# Designing a minibinder against a Streptomyces Imm35-domain protein: the interface, mutation by mutation

The target is an Immunity protein 35 domain-containing protein from Streptomyces, and its site poses a mixed problem. Two stretches of strand, Leu26 to Arg30 and Trp64 to Trp69, offer backbone for pairing and a greasy surface of Leu26, Val28, Tyr29 and Ile66. Charged residues surround that surface: Asp62, Arg65, Asp71 and Asp131. A binder has to cover the grease, pair with the strands and match the charges all at once.

Target sequence: MEARDVTTERREEAEPEFRDERHFGLLVYRPASAAAVFRGTPPLEDLDVDDTLVVRDILFSDLWRISSWNDLGPVHLRRAAPPERAELEGRLGEIRAGHEIYLLEAGSVETYVIAGGVTWADYELESPLRDSPLLERAADRRPPVDGVIRYGR

The starting point is a 90-residue minibinder. Its strand 1 runs along target residues 64 to 68, and its strand 6 runs along 27 to 29.

Starting binder sequence: NIRIIIDQLDDDTTVIRFGDHELVVFKNEDGAFKFTVDDELIFFENGITIYFLEDGEALIKISDDDDRFKLFLNDDGSFKFDFFFLEELQ

Backbone model:
Amino acid sequence: MEARDVTTERREEAEPEFRDERHFGLLVYRPASAAAVFRGTPPLEDLDVDDTLVVRDILFSDLWRISSWNDLGPVHLRRAAPPERAELEGRLGEIRAGHEIYLLEAGSVETYVIAGGVTWADYELESPLRDSPLLERAADRRPPVDGVIRYGR
Amino acid sequence: NIRIIIDQLDDDTTVIRFGDHELVVFKNEDGAFKFTVDDELIFFENGITIYFLEDGEALIKISDDDDRFKLFLNDDGSFKFDFFFLEELQ
Repeated sequence: MEARDVTTERREEAEPEFRDERHFGLLVYRPASAAAVFRGTPPLEDLDVDDTLVVRDILFSDLWRISSWNDLGPVHLRRAAPPERAELEGRLGEIRAGHEIYLLEAGSVETYVIAGGVTWADYELESPLRDSPLLERAADRRPPVDGVIRYGR
Repeated sequence: NIRIIIDQLDDDTTVIRFGDHELVVFKNEDGAFKFTVDDELIFFENGITIYFLEDGEALIKISDDDDRFKLFLNDDGSFKFDFFFLEELQ
């Protein structure tokens, strides 16, 4: 890997399914952009004298609905399976074509997002409340830790 | 732990519930945003950004010019808005 690759970002399509052990919560919502970011931070007991931390930001775009909690702990992101989608449509009404149900499975609590897409990346930040680079213009934002922004539907 | 629901009712109206509180955000025909917090109307000319804090508070950034205020829940269930800039926090 060349050094210049870590100073630029590239976008890579991937399946929106992963497990992450960081402590996730809903960080921010922008109504005008129909966008929301969940952020996973390392456990506080794992932070030492370092002034920085590596977070995972998960951006949901074309957002329709979130049902969540402000602290989820570790998560398993995935799409709802067809029976799960049918169950939610029974409760909420038919979900528009072009939207997916994403689950942020966190222990026993039900957490879901209905959105048009999802984007995620890891960032090294100076504090857990810094703005998400995923909500900044590409020309203005810091590169992700591994140089890659992943996205899926 | 605080339950959060965001529900976009239509292109112009979103309801946000957190804990026992409700924030309704809507866009008028001029492109401005306004919202109510438990029936109190607040008006903005620009979009808003809402940060959810650990203590059940919400920080609302009004515009790109760094005006901010923080929503507090008092012990009696009423709300307090507090405007601040970085210098006022020191």

Everything below is computed: a structure prediction model supplies the poses, and its scoring of the interface, not an assay, decides each outcome. Each candidate is compared with the parent sequence, meaning the best design so far.

## Around Trp69 and Asn70

Candidate 1 carries R3I and E54D. The R3I, E54D variant's predicted grip on the target is no tighter or looser than before, so the parent sequence stays. Arg3, in binder strand 1, hydrogen-bonds to target Ser67 and lies against Trp69. Ile3 gives up the hydrogen bond but keeps Trp69. Position 54, in the loop after strand 6, only grazes Asn70 with either acid, and Asn1 loses its packing against Asp71. The retained hydrophobic contact with Trp69 may offset the lost polar ones.

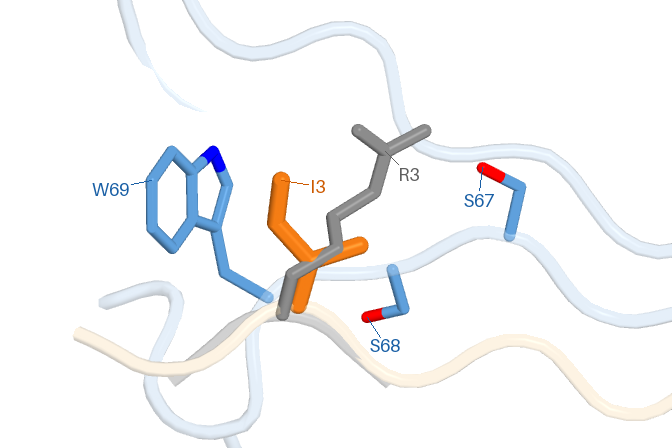
Close-up of R3I beside target Ser67, Ser68 and Trp69, with the old side chain gray, the new one orange and the target's residues blue. In every panel, a dashed line is a polar contact in that particular model; the description keeps to bonds found in a majority of the models.

Candidate 2 carries F52L and E54M. Affinity annotation (F52L, E54M): no predicted departure from the running best, and the parent sequence stays. Phe52, in strand 6, covers Leu26, Val28 and Tyr29 and pairs through its backbone with Leu27. In the variant the whole pose shifts, Leu52 merely grazes Asn70, and Met54 has no steady contact. Binder residues Ile4, Val25 and Phe33 lose their packing on Leu26, Pro31 and Ala32. Gln8 gains hydrogen bonds to Tyr29 and to the backbone of Pro31, which might compensate, though the contacts don't settle it.

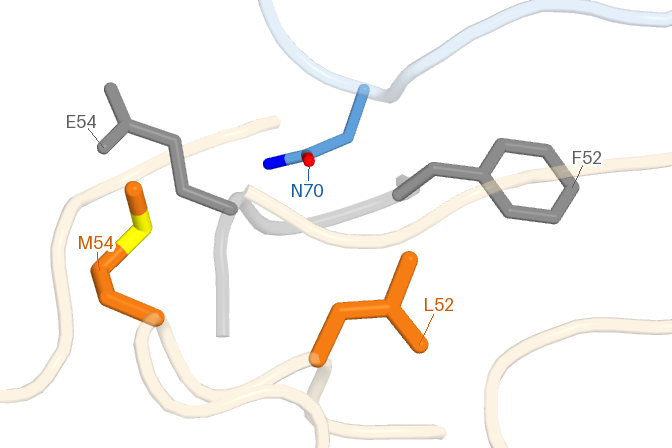
Close-up of F52L and E54M near target Asn70, with the old binder laid onto the new pose.

## The first strand, from Asp62 to Asn70

Candidate 3 carries N1S and Q8R. Provided N1S and Q8R are present, the binder's hold on the target is predicted to tighten, and this becomes the parent sequence. Asn1 packs on Trp69 and Asp71 and hydrogen-bonds to the backbone of Asp71; Ser1 keeps only Trp69. Gln8, in strand 1, pairs with the backbone of Trp64 and packs on its side chain. Arg8 keeps both and adds a salt bridge with Asp62 and a hydrogen bond to the backbone of Leu63. Positive charge facing an acid is the likely benefit, though the two mutations were not separated.

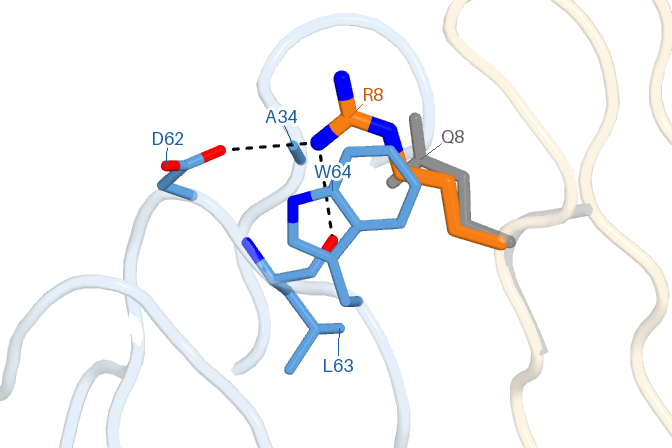
Close-up of Q8R beside target Ala34, Asp62, Leu63 and Trp64.

Candidate 4 carries I2V, T36Y and I48V. After these mutations, the binder is predicted to hold on to the target more tightly than the running best does, so they are carried forward. Val2 keeps what Ile2 had: backbone hydrogen bonds to Asn70 and packing against it. Position 36 in strand 4 has no steady target contact before or after. Ile48, in strand 6, packs on Pro31, while the smaller Val48 only brushes Tyr29, Arg30 and Pro31. Nothing in these contacts explains the gain.

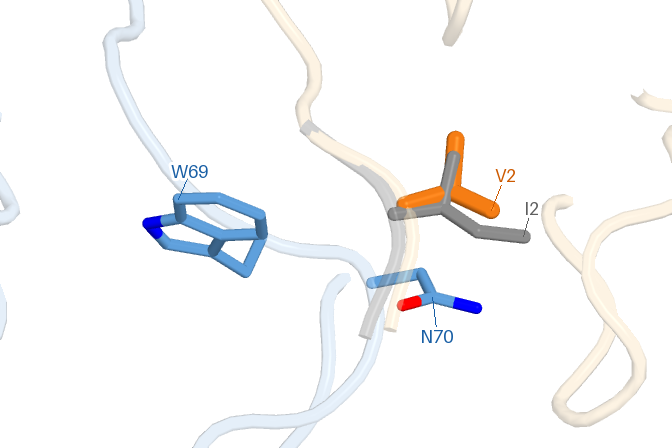
Close-up of I2V beside target Trp69 and Asn70.

Candidate 5 carries R3I, I5L and K61Y. The R3I, I5L, K61Y variant's predicted grip on the target is looser than before, and the parent sequence stays. Ile3 again drops the Ser67 hydrogen bond and keeps Trp69. Leu5 packs on Arg65 and Ser67, where Ile5 had only light contact with Ile66 and Ser67. Lys61, in strand 7, sits near Asp131, but Tyr61 has no steady contact. Losing a positive charge near that acid may contribute, but three mutations arrived together.

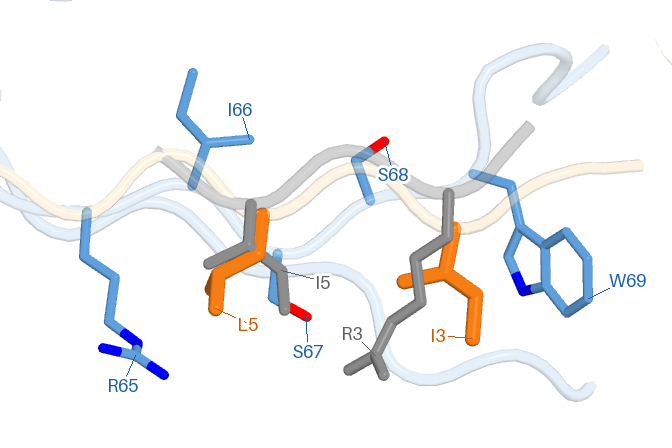
Close-up of R3I and I5L beside target Arg65, Ile66, Ser67, Ser68 and Trp69.

## The corner at Asn70 and Leu129

Candidate 6 carries F33Y, L53F and E57R. Affinity annotation (F33Y, L53F, E57R): a predicted improvement over the running best, giving a new parent sequence. Tyr33, in strand 4, packs on Ala32 just as Phe33 did, and position 57 has no steady target contact either way. At the end of strand 6, Leu53 only grazes Asn70 and Leu129; Phe53 packs on Leu129 and makes a backbone hydrogen bond to Asn70. Neighboring Glu54 now hydrogen-bonds to His23 and, through its backbone, to Asn70, although it also sits near the like-charged Asp71. Tyr51 loses its packing on Leu27. The larger hydrophobic side chain at 53 plausibly suits Leu129 better.

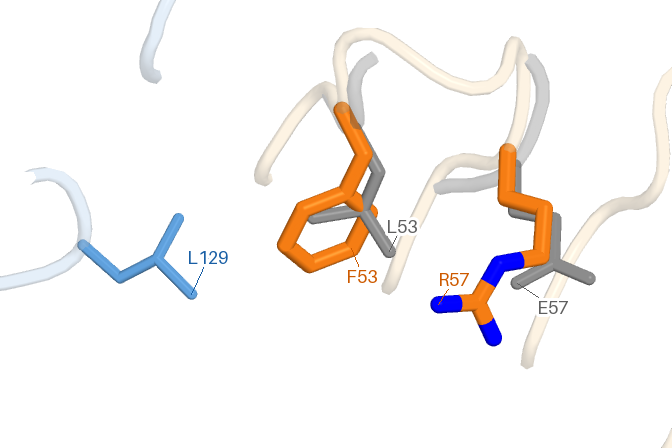
Close-up of L53F and E57R beside target Leu129.

Candidate 7 carries V2I and E54D. Provided V2I and E54D are present, the binder's hold on the target is predicted to loosen, and the parent sequence stays. Ile2 keeps the backbone hydrogen bonds to Asn70 and packs on it more firmly. Asp54 keeps its backbone hydrogen bond to Asn70 and is no longer crowded by Asp71, but it loses His23. The shorter acid probably reaches less well. E54D looked harmless in candidate 1, where Glu54 had no bond to His23 to lose.

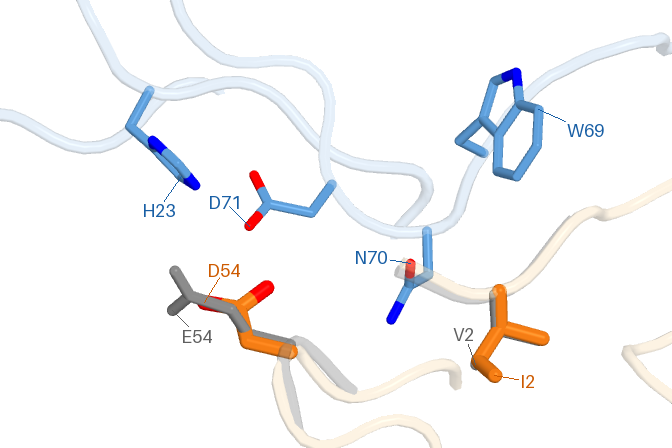
Close-up of V2I and E54D beside target His23, Trp69, Asn70 and Asp71.

## The greasy center and its surroundings

Candidate 8 carries I6Y and Y33P. After these mutations, the binder is predicted to hold on to the target far more loosely than the running best does; the parent sequence stays. Ile6, mid-strand 1, packs on Tyr29 and Ile66 and pairs with the backbone of Ile66. Tyr6 keeps all that, adds a hydrogen bond to Tyr29, and spreads over Leu63, Trp64 and Arg65. Val48 and Ile50 also gain packing, on Pro31 and Tyr29. Pro33, however, loses Ala32. Proline fits poorly within a strand, which may outweigh the added contacts, but Tyr6 can't be cleared.

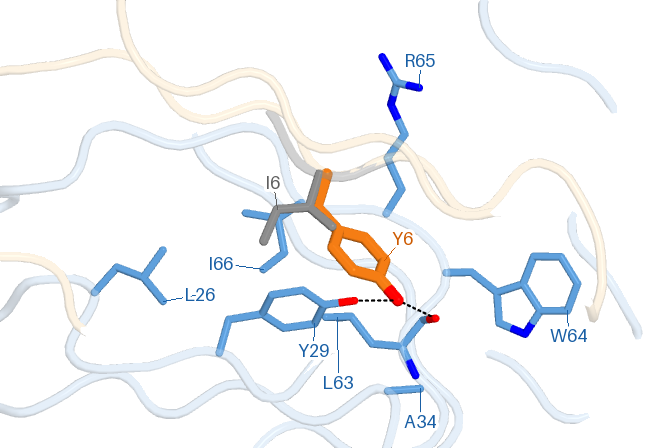
Close-up of I6Y beside target Leu26, Tyr29, Ala34, Leu63, Trp64, Arg65 and Ile66.

Candidate 9 carries I4M and F53L. The I4M, F53L variant's predicted grip on the target is much looser than before, so the parent sequence stays. Ile4 packs on Leu26, Trp69 and Asn70 and pairs with the backbone of Ser68; Met4 keeps all but Trp69. Leu53 returns to grazing Asn70 and Leu129, and Glu54 loses His23. Thr14 gains a hydrogen bond to Tyr29. Giving up hydrophobic contact at both Trp69 and Leu129 is a reasonable explanation, with the shares unknown.

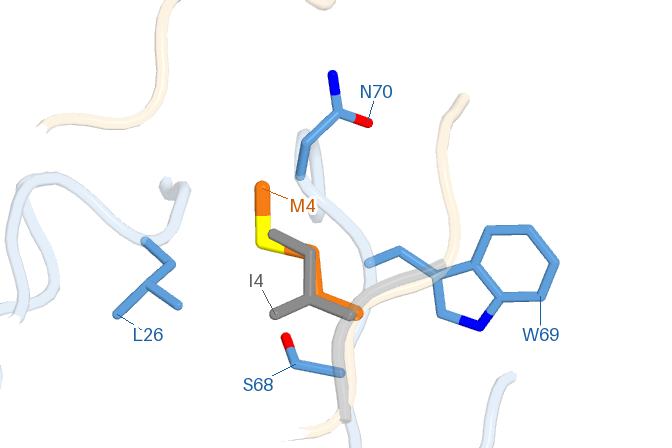
Close-up of I4M beside target Leu26, Ser68, Trp69 and Asn70.

Candidate 10 carries S1A and Y33H. Affinity annotation (S1A, Y33H): no predicted departure from the running best, and the parent sequence stays. Ala1 packs on Trp69 as Ser1 did, and His33 packs on Ala32 as Tyr33 did. Ser1 makes no hydrogen bond to the target, so removing its hydroxyl probably costs little.

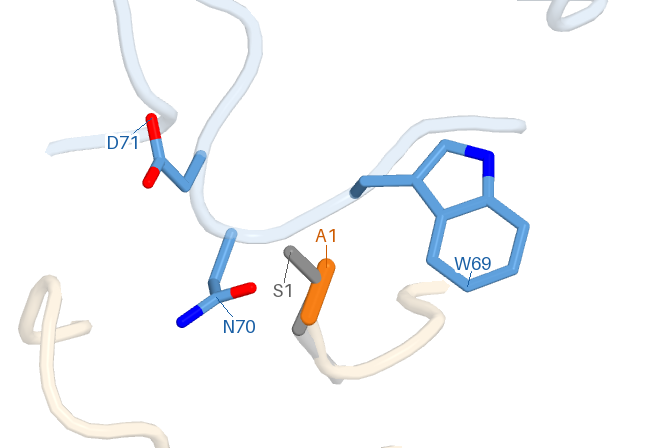
Close-up of S1A beside target Trp69, Asn70 and Asp71.

Candidate 11 carries I4R, I6R and D7Q. Provided I4R, I6R and D7Q are present, the binder's hold on the target is predicted to loosen greatly, and the parent sequence stays. Ile4 and Ile6 cover Leu26, Tyr29, Ile66 and Trp69, while Asp7 forms a salt bridge with Arg65. The variant's predicted pose is too uncertain to read any new contacts. Two charged side chains in place of hydrophobic ones are the likeliest problem, and neutral Gln7 can't replace the salt bridge.

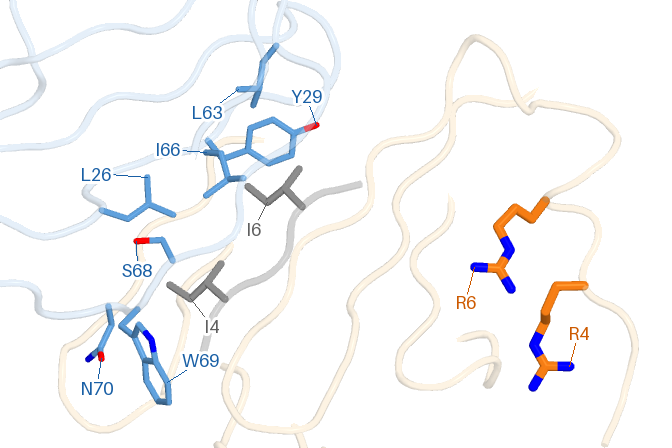
Close-up of I4R and I6R, laid onto the earlier design's pose, beside target Leu26, Tyr29, Leu63, Ile66, Ser68, Trp69 and Asn70.

Candidate 12 carries D10P and F52I. After these mutations, the binder is predicted to hold on to the target far more loosely than the running best does, and the parent sequence stays. Position 10, in strand 1, only grazes Trp64 with either residue. Phe52 covers Leu26, Val28 and Tyr29, but the pose shifts and Ile52 has no steady contact. Ile4, Ile16 and Val25 lose Leu26, Tyr29 and Pro31; new contacts from Arg8, Thr14 and Ser78 don't make up for it. Losing the large aromatic side chain may matter, but the proline is a second suspect.

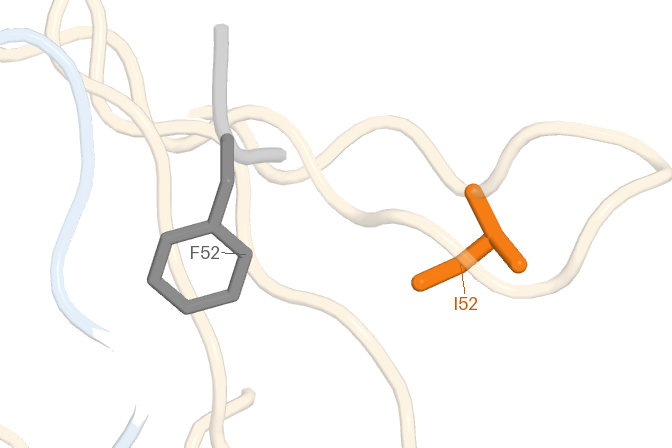
Close-up of F52I with the old binder laid onto the new pose, where no target residue is close enough to be drawn.

## Asp62, Asp131 and the Ala32 edge

Candidate 13 carries R8D, I50L and Y51F. The R8D, I50L, Y51F variant's predicted grip on the target is looser than before; the parent sequence stays. Asp8 keeps Trp64 but loses the salt bridge with Asp62 and the hydrogen bond to Leu63's backbone. Leu50 keeps its backbone pairing with Tyr29 and adds Pro31. Phe51 still packs on Val28 but loses Tyr51's hydrogen bond to Asp131. Arg3 picks up the backbone of Glu110. Placing an acid near Asp62 is probably unfavorable.

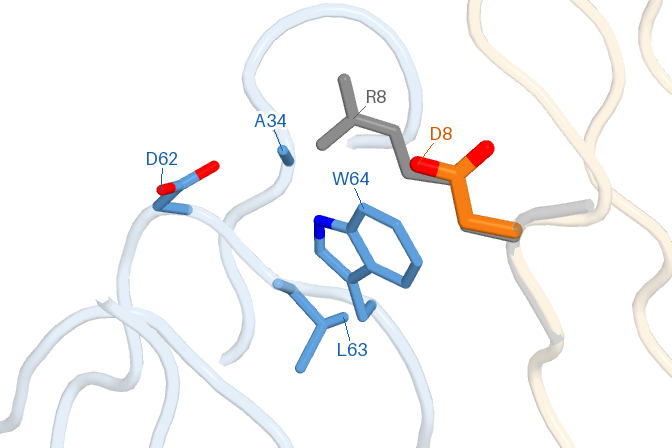
Close-up of R8D beside target Ala34, Asp62, Leu63 and Trp64.

Candidate 14 carries D20K and G47D. Affinity annotation (D20K, G47D): a predicted improvement over the running best, and the new parent sequence. Position 20, in a loop, has no steady target contact before or after. Gly47, in the loop before strand 6, has none either, but Asp47 packs on Ala32, and neighboring Val48 now packs on Pro31. A side chain where glycine had none may explain the added contact.

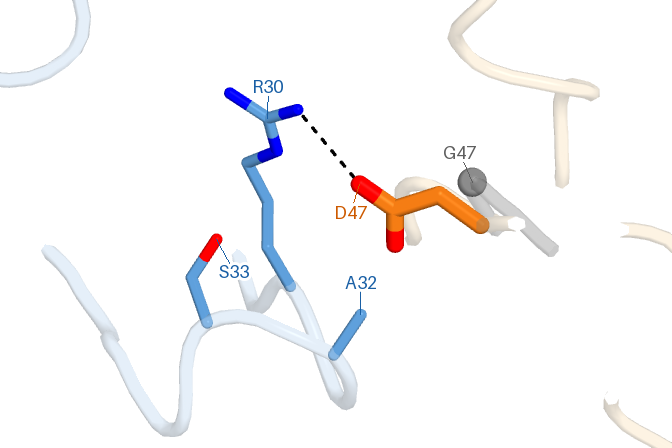
Close-up of G47D beside target Arg30, Ala32 and Ser33.

Candidate 15 carries K27R, Y33F and E54P. Provided K27R, Y33F and E54P are present, the binder's hold on the target is predicted to stay as it was, and so does the parent sequence. Position 27 has no steady target contact either way, and Phe33 packs on Ala32 like Tyr33. Pro54 keeps the backbone hydrogen bond to Asn70 and removes the negative charge near Asp71. The preserved contacts fit the unchanged outcome.

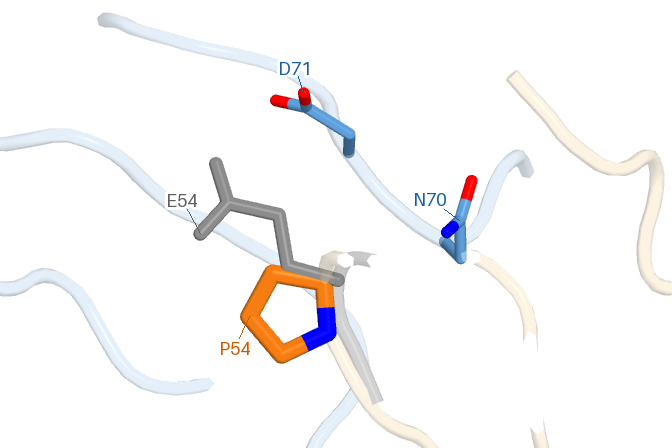
Close-up of E54P beside target Asn70 and Asp71.

## Back to Leu26 and Tyr29

Candidate 16 carries I4F and I16K. After these mutations, the binder is predicted to hold on to the target far more loosely than the running best does, and the parent sequence stays. Ile4 packs on Leu26, Trp69 and Asn70, and Ile16, in strand 2, packs on Tyr29. No trustworthy pose emerges for the variant, so its contacts can't be read. A charged lysine replacing a hydrophobic residue near Tyr29 is a likely cost, but Phe4 may share the blame.

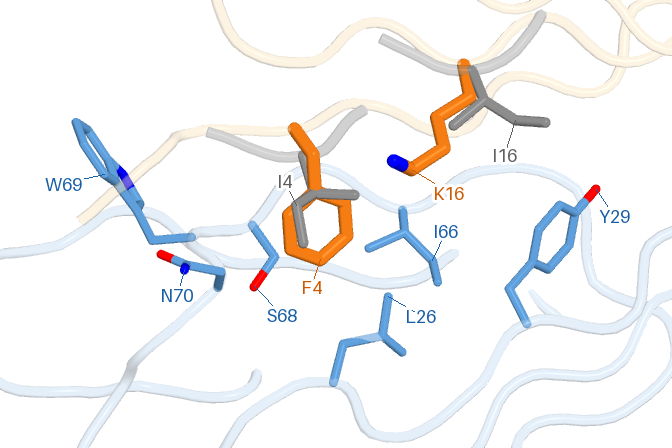
Close-up of I4F and I16K beside target Leu26, Tyr29, Ile66, Ser68, Trp69 and Asn70.

The overall best is candidate 14, predicted to bind far better than the starting design.

Final binder sequence: SVRIIIDRLDDDTTVIRFGKHELVVFKNEDGAYKFYVDDELIFFENDVTIYFFEDGRALIKISDDDDRFKLFLNDDGSFKFDFFFLEELQ

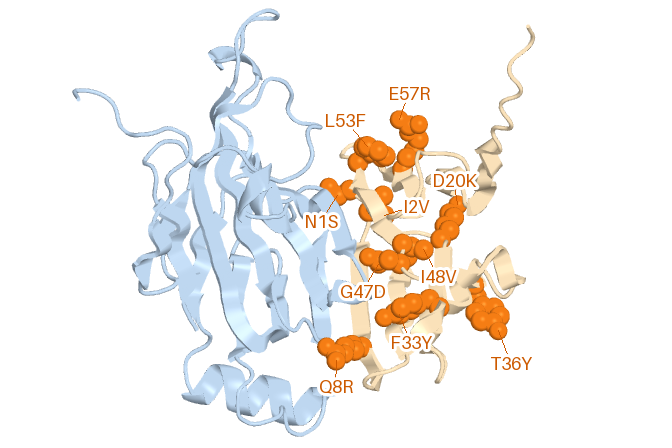
The whole final complex, target pale blue and binder pale orange, with the side chains that differ from the start as orange spheres.

## What this target wants from a binder

The predictions favor hydrophobic side chains at the center of strand 1. Ile4 and Ile6 cover Leu26, Tyr29, Ile66 and Trp69, and every candidate that changes either one fares far worse, though always alongside other mutations. Ile16 looks like part of the same patch.

Around that center, charge should complement the target: Arg8 toward Asp62 and Asp7 toward Arg65. An acid at 8 is best avoided. Tyr51 offers Asp131 a hydrogen bond, though its separate value is untested.

On strand 6, Phe53 is favored over leucine in both directions of exchange, probably for Leu129. Phe52 covers much of the grease; replacing it shifts the pose, but the predicted cost ranges from none to large.

Other positions are more forgiving. Position 33 accepts Phe, Tyr or His against Ala32, while proline there is suspect. Position 1 needs only a small residue beside Trp69. Position 54 tolerates several residues, provided the design isn't relying on Glu54 to reach His23. Asp47 is a promising addition near Ala32, though D20K came with it.